# Reading a nanobody interface with ribosomal protein bS20

The starting design is a 118-residue nanobody that sets all three of its CDR loops against a mostly helical surface of its target, small ribosomal subunit protein bS20 from Mesomycoplasma hyopneumoniae. All structures and binding outcomes here are computed predictions, not assay results.

Target sequence: MANIKSKIKSITKMQKARAKNNAIKSRVKTAIKKAKIAISTDASNKSDLIAKAHSEISKAKSKGVFHKNKANRKISRLNLFANTYTTPAQ

Starting design: QVQLQESGGGLVQAGGSLRLSCTTSGFTTDDLLISWFRQAPGEEREFVGRIWTPAGITRYADSVKGRFTISRDNAKNTFYLQMNSLKTEDTAVYYCAALDDERMAEYWGQGTQVTVSS

Predicted complex (target, then binder):
Amino acid sequence: MANIKSKIKSITKMQKARAKNNAIKSRVKTAIKKAKIAISTDASNKSDLIAKAHSEISKAKSKGVFHKNKANRKISRLNLFANTYTTPAQ
Amino acid sequence: QVQLQESGGGLVQAGGSLRLSCTTSGFTTDDLLISWFRQAPGEEREFVGRIWTPAGITRYADSVKGRFTISRDNAKNTFYLQMNSLKTEDTAVYYCAALDDERMAEYWGQGTQVTVSS
């Protein structure tokens, strides 16, 4: 009985941690999408939304949701998207 | 394997219309920036227009605005360049290109010739 009750508490703690991490990942994904829309439409606020996406990626890294290498790649990929839009390939 | 294939090029009289196709295969994402470029002999490659999936947001070069339209057929993974009111200045090899920023990769088709006669 005590071992079963302890296992239930451990499973619940893991489920809460997974849900928190998924919420952080979802916020990053949404911020990147908003930045891409602003880049694609040449919106006046595109620099603000790019900065917001970089901030959300950096927060996810600081909370241990992303390793620094993954965070750096997400930043680089967003910057590649932005540069391709503003400087058509020659 | 990722591939882009242009088709639909040919000879057309000025004032006429032509539709180019770019068939995509082997992509594992729907988040692509699909661009059309053109290059005339002795000229630099010129941006024509693009569409960002999944939002369907388009942008065009000033030289083709109002005459060219990009659209998509999701069922066939095909992108179209509808070219109306063609001018002799539109004569070029037309390329489609795809940017997959998740893979840091850019892919190009082989090109299709469009010739506009007066």
């Amino acid at each position: 009985m005590a071992n079963i009750k302890s296992k239930i508490k451990s499973i619940t703690k893991m489920q809460k941690a997974r849900a928190k991490n998924n919420a952080i990942k979802s916020r990053v994904k949404t911020a990147i999408k908003k930045a891409k829309i602003a880049i694609s439409t040449d919106a006046s606020n595109k620099s603000d939304l790019i900065a917001k996406a970089h901030s959300e990626i950096s927060k996810a890294k600081s909370k241990g949701v992303f390793h620094k290498n993954k965070a750096n790649r997400k930043i680089s990929r967003l910057n590649l998207f932005a540069n391709t839009y503003t400087t058509p390939a020659q | 394997q990722v591939q882009l294939q242009e088709s639909g090029g040919g000879l057309v009289q000025a004032g006429g219309s032509l539709r180019l196709s770019c068939t995509t295969s082997g992509f594992t994402t729907d988040d692509l920036l699909i661009s059309w470029f053109r290059q005339a002999p002795g000229e630099e490659r010129e941006f024509v227009g693009r569409i960002w999936t999944p939002a369907g947001i388009t942008r065009y070069a000033d030289s083709v605005k109002g005459r060219f339209t990009i659209s998509r057929d999701n069922a066939k993974n095909t992108f179209y360049l509808q070219m109306n009111s063609l001018k002799t200045e539109d004569t070029a090899v037309y390329y489609c290109a795809a940017l997959d920023d998740e893979r840091m990769a850019e892919y190009w088709g082989q090109g299709t010739q469009v010739t506009v006669s007066s």

Numbering runs sequentially along each chain, without an antibody scheme. The binder spans two helical stretches of the target, roughly K36 to T41 and S76 to Y85. Each variant makes one replacement in the binder and is compared with the parent sequence, the best design so far.

## 1. L33V

Binder L33, in CDR1, rests against target T84. Is L33V a good idea or a bad idea for binding?

Prediction: A bad idea; computed binding drops, and L33 stays. No reliable pose emerges. Valine, one carbon smaller, may not reach the target well.

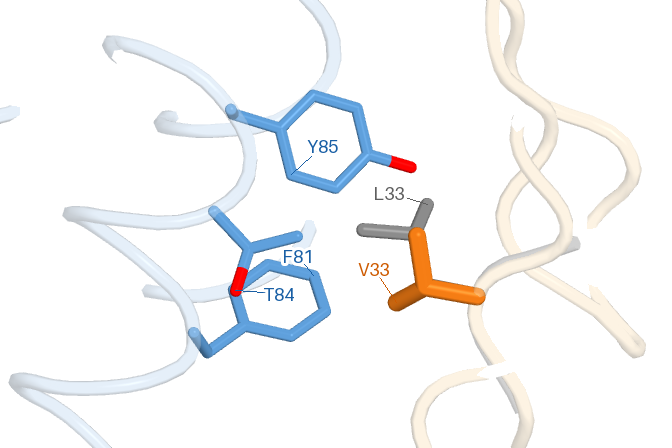
L33V beside target F81, T84 and Y85, with the old side chain gray, the new one orange and target residues blue. These views use one predicted model apiece and draw its polar contacts as dashes; the description keeps to bonds found in a majority of the models.

## 2. D31E

Binder D31, in CDR1, forms a salt bridge with target K36. Is D31E an upgrade or a downgrade?

Prediction: A downgrade in expected binding, so D31 stays. The variant cannot be placed with confidence. Glutamate keeps the charge, which suggests that its extra length is the difficulty.

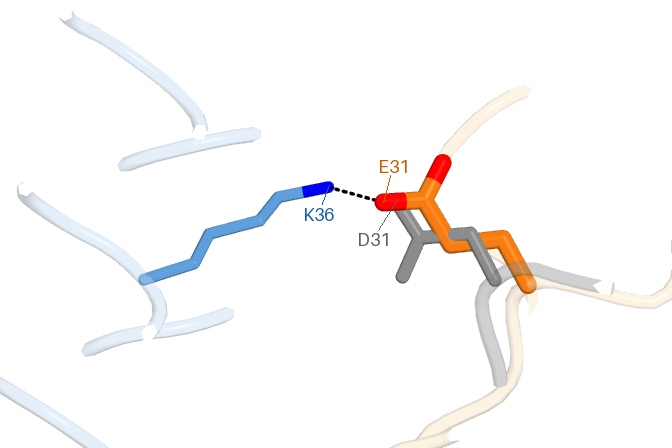
D31E beside target K36.

## 3. E106Y

Binder E106, in CDR3, has no consistent contact with the target. Does E106Y favor or disfavor binding?

Prediction: Neither; modeled binding is about the same, and E106 stays. Tyrosine meets target L80 and the pose shifts. Binder R50 gains hydrogen bonds to target T84 and the I39 backbone, and binder R59 touches target D42, while binder F47 leaves target P88. Gains and losses may cancel.

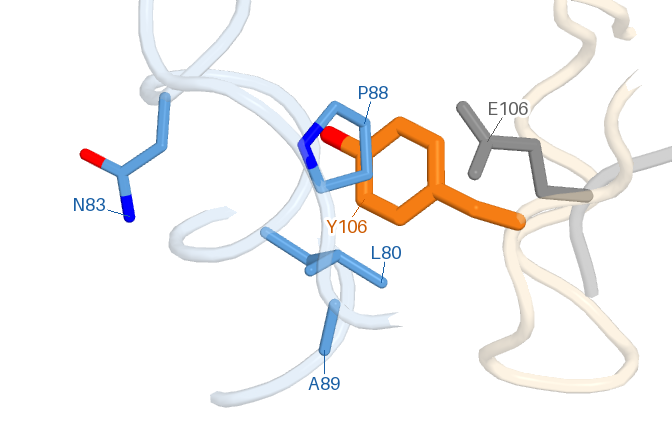
E106Y with target L80, N83, P88 and A89.

## 4. D101I

Binder D101, in CDR3, makes a salt bridge with target K36 and lies against R77 and F81. What consequence does D101I have for binding?

Prediction: Binding is expected to become stronger, and D101I joins the parent sequence. Isoleucine gives up the salt bridge but still touches target R77 and F81. A nonpolar group probably suits the aromatic ring and arginine's hydrocarbon stem better than a carboxylate, which is costly to remove from water.

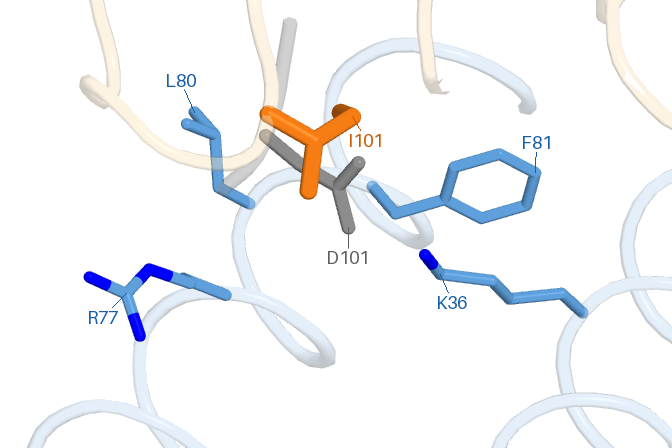
D101I among target K36, R77, L80 and F81.

## 5. M104E

Binder M104, in CDR3, lies across target S76, R77 and L80. Does M104E leave affinity intact?

Prediction: Yes, computed affinity is about level, and the parent sequence keeps M104. Glutamate hydrogen-bonds to target S76 and still contacts R77 and L80, so a polar chain of similar reach apparently serves as well.

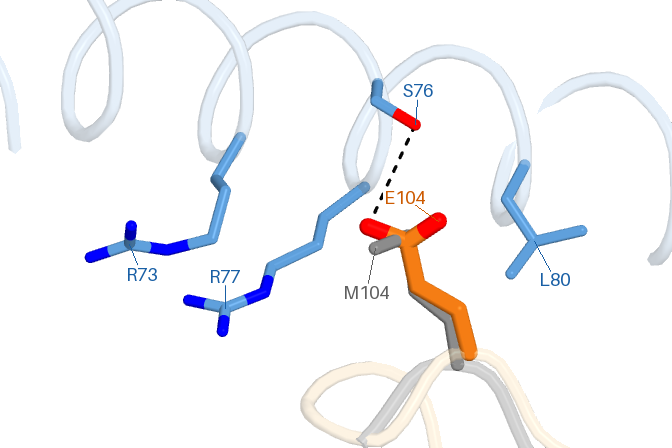
M104E with target R73, S76, R77 and L80.

## 6. L33I

In the current parent sequence, binder L33 touches target F81, T84 and Y85. L33I: good idea or bad idea?

Prediction: A very good idea; predicted affinity rises greatly, and L33I is carried forward with D101I. Isoleucine touches the same three residues. Binder R59 gains a hydrogen bond to the target's I39 backbone, binder R50 loses one to the target's Y85 backbone, and binder F47 moves from target P88 to A89. Branching nearer the backbone may improve the fit, though the contacts do not explain so large a gain.

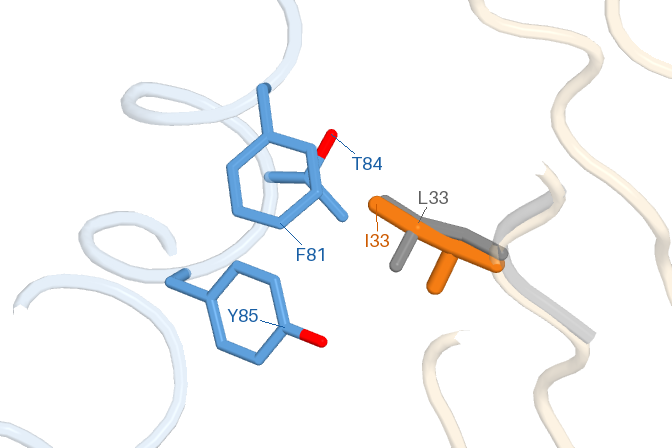
L33I beside target F81, T84 and Y85.

## 7. I57A

Binder I57, in CDR2, sits against target I37, S40 and T41. Is I57A an upgrade or a downgrade for binding?

Prediction: A large downgrade in modeled binding, so I57 stays. Of the three contacts, alanine keeps only S40. Its backbone hydrogen-bonds to target Y85, and binder W52 gains contact with target S40 and Y85, but these apparently cannot make up for the lost nonpolar bulk.

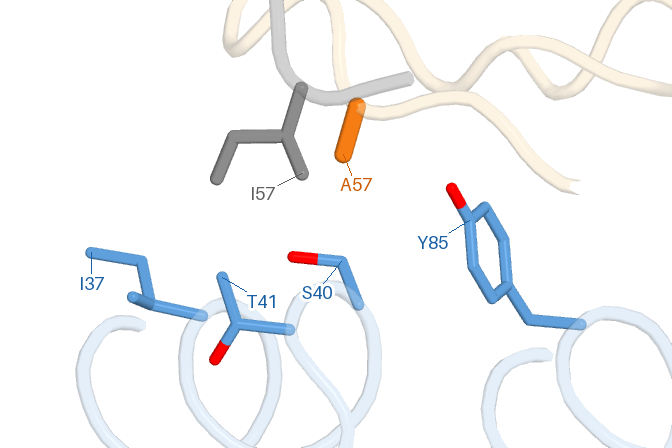
I57A with target I37, S40, T41 and Y85.

## 8. D31L

Binder D31 still pairs its negative charge with target K36. Does D31L favor or disfavor binding?

Prediction: It is expected to disfavor binding strongly, and D31 remains. There is no dependable pose to inspect. Leucine cannot form a salt bridge; together with D31E, this suggests that both charge and short length matter.

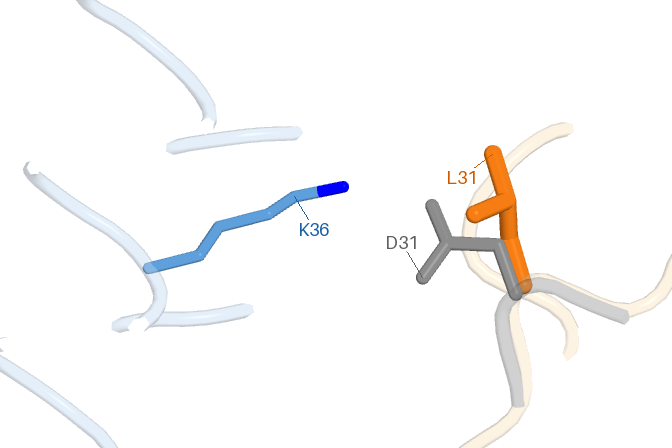
D31L, laid onto the earlier design's pose, beside target K36.

## 9. L99F

Binder L99, in CDR3, contacts target L80 and T84. What does L99F do to binding?

Prediction: Computed binding becomes weaker, and L99 stays. Phenylalanine keeps target T84 but loses L80. Binder R50 gains hydrogen bonds to the target backbone at Y85 and T87, and binder W52 reaches target Y85. However, binder I57 loses target I37, and binder R59 loses its bond to the target's I39 backbone. The bulkier ring may nudge the interface out of its fit.

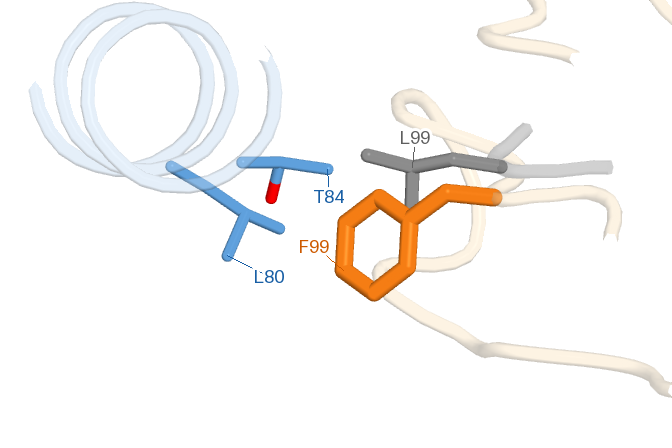
L99F next to target L80 and T84.

## 10. I57L

Binder I57 covers target I37, S40 and T41. Does I57L leave affinity intact?

Prediction: No, predicted affinity drops, so I57 is retained. Leucine reaches target I37 and S40 but misses T41, and binder F47 loses target A89. The two side chains are isomers, so shape seems to count here as well as size.

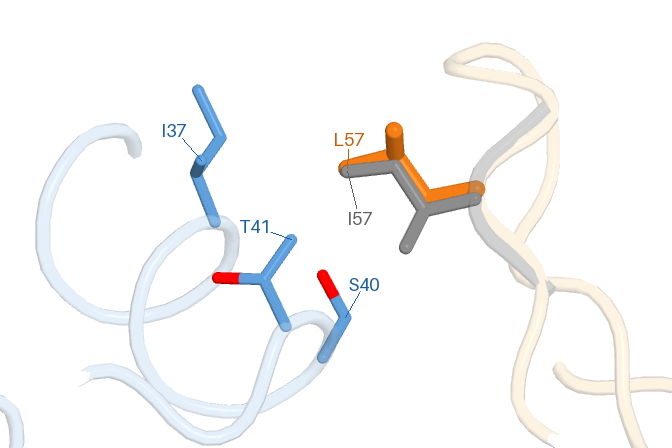
I57L with target I37, S40 and T41.

## 11. R59H

Binder R59, in CDR2, hydrogen-bonds to the target backbone at I39 and S40 and leans on target Y85. Is R59H a good idea or a bad idea?

Prediction: A bad idea; modeled binding drops, and R59 stays. Histidine holds no lasting contact with the target. It is probably too short to reach the backbone carbonyls that accept arginine's hydrogen bonds.

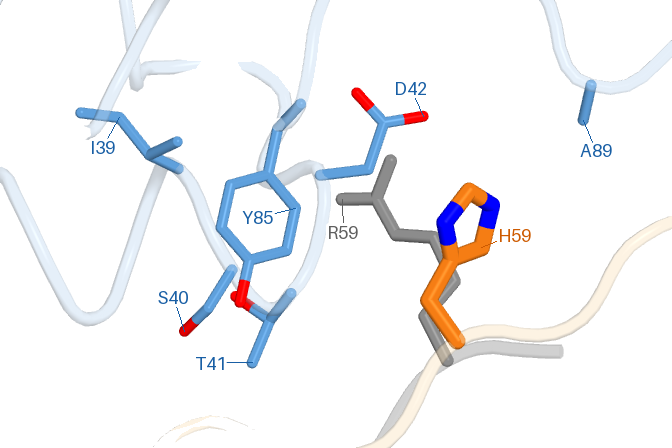
R59H among target I39, S40, T41, D42, Y85 and A89.

## 12. I33M

Binder I33 nestles against target F81, T84 and Y85. Is I33M an upgrade or a downgrade?

Prediction: A steep downgrade in expected binding, so I33 stays. Methionine keeps target F81 and T84 but loses Y85, and binder R59 no longer bonds to the target's I39 backbone. Taken with valine and leucine, this suggests a need for both isoleucine's size and its branching near the backbone.

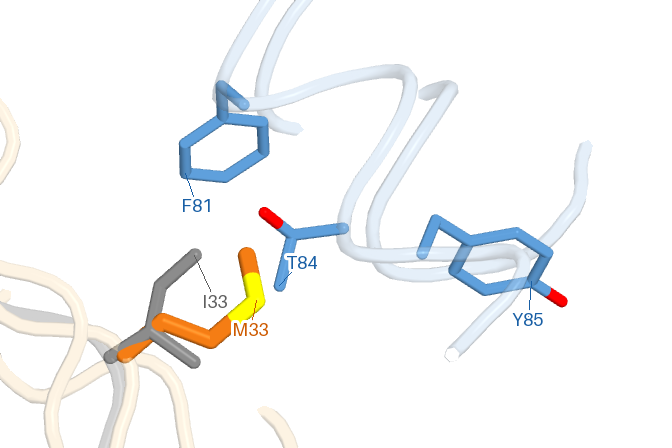
I33M beside target F81, T84 and Y85.

## 13. W52F

Binder W52, in CDR2, touches target K36, I37 and F81. Does W52F favor or disfavor binding?

Prediction: It heavily disfavors computed binding, and W52 is kept. The variant's placement is uncertain. A single ring may be too small to span both helical stretches as tryptophan does.

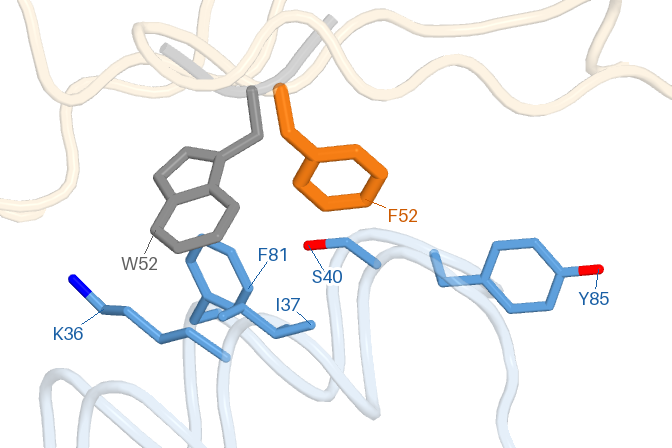
W52F with target K36, I37, S40, F81 and Y85.

## 14. E102Y

Binder E102, in CDR3, holds target R77 through a salt bridge and a hydrogen bond from its own backbone. What consequence does E102Y have for binding?

Prediction: Binding is expected to become much weaker, so E102 stays. No trustworthy pose is found. Tyrosine could in principle keep the backbone bond, making the lost charge or added bulk the likelier cause.

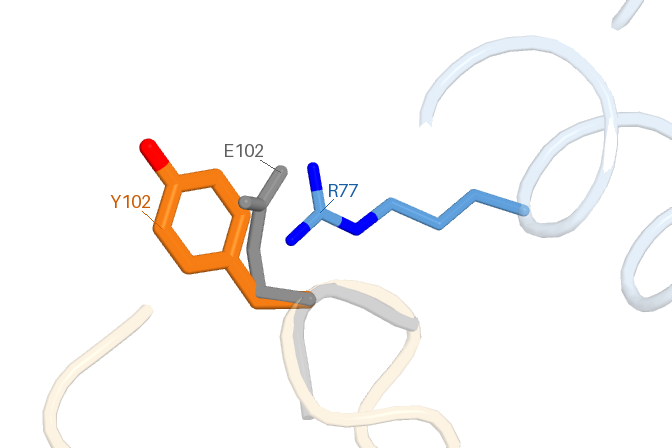
E102Y, laid onto the earlier design's pose, beside target R77.

## 15. M104G

Binder M104 stretches over target S76, R77 and L80. Does affinity remain intact with M104G?

Prediction: No, modeled affinity falls, and M104 stays. Glycine only grazes target R77 and L80, although the backbone of binder I101 gains a hydrogen bond to target R77. Since glutamate is tolerated, the position seems to need a side chain with reach more than methionine specifically.

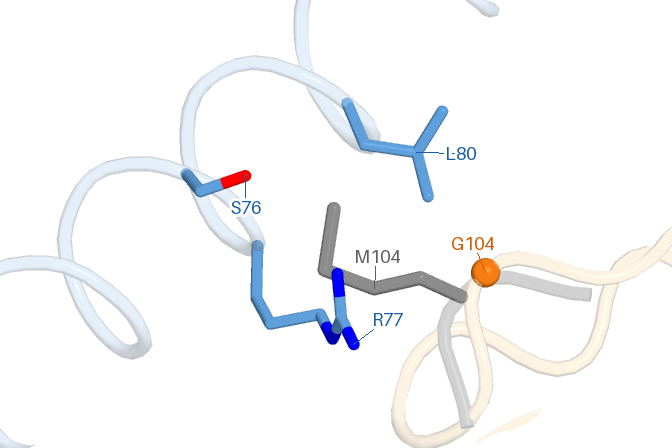
M104G with target S76, R77 and L80.

## 16. R59F

Binder R59 rests on target Y85 while bonding to the target backbone at I39 and S40. R59F: good idea or bad idea?

Prediction: A bad idea; predicted binding drops sharply, and R59 stays. No convincing pose results. Phenylalanine's side chain cannot donate hydrogen bonds and, like histidine's, lacks arginine's reach, which plausibly explains the loss.

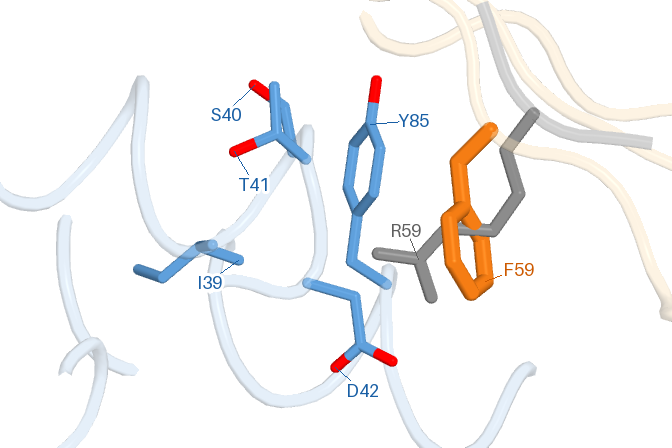
R59F among target I39, S40, T41, D42 and Y85.

## What this target wants from a binder

The best design overall is L33I+D101I. It is predicted to bind far better than the starting design, with moderate confidence in its modeled interface.

Final design: QVQLQESGGGLVQAGGSLRLSCTTSGFTTDDLIISWFRQAPGEEREFVGRIWTPAGITRYADSVKGRFTISRDNAKNTFYLQMNSLKTEDTAVYYCAALDIERMAEYWGQGTQVTVSS

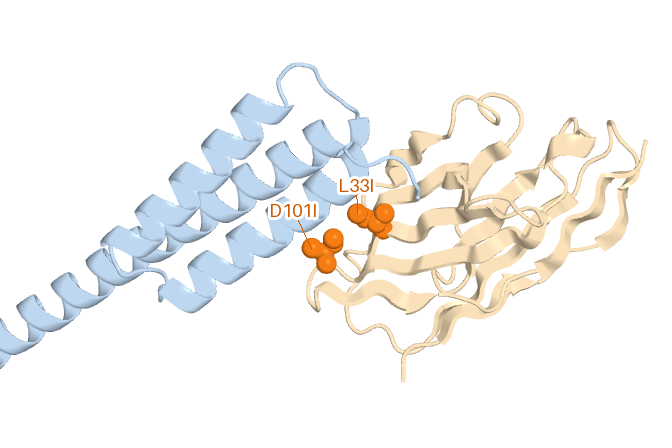
The whole final complex, with the target pale blue, the binder pale orange and the L33I+D101I side chains as orange spheres.

The predictions favor closely fitted nonpolar side chains at the center of the interface: binder I33 against target F81, T84 and Y85; binder I101 against target R77 and F81; binder I57 against target I37, S40 and T41; and binder L99 against target L80 and T84. Binder W52 supplies a broad aromatic surface between the two helical stretches.

Around these, they favor charged partners of suitable length: binder D31 for target K36, binder E102 for target R77, and binder R59 for the target backbone at I39 and S40. Binder position 104 accepts methionine or glutamate, and 106 accepts glutamate or tyrosine.

In the binder, the predictions argue against shrinking positions 33, 52 or 57, stripping the side chain from 104, putting methionine at 33 or phenylalanine at 99, and removing the charges at 31, 59 or 102. Even conservative replacements such as D31E and I57L lower predicted binding. Each salt bridge needs its own judgment: the predictions favor keeping those at binder positions 31 and 102, but giving up the one at 101 for a nonpolar side chain.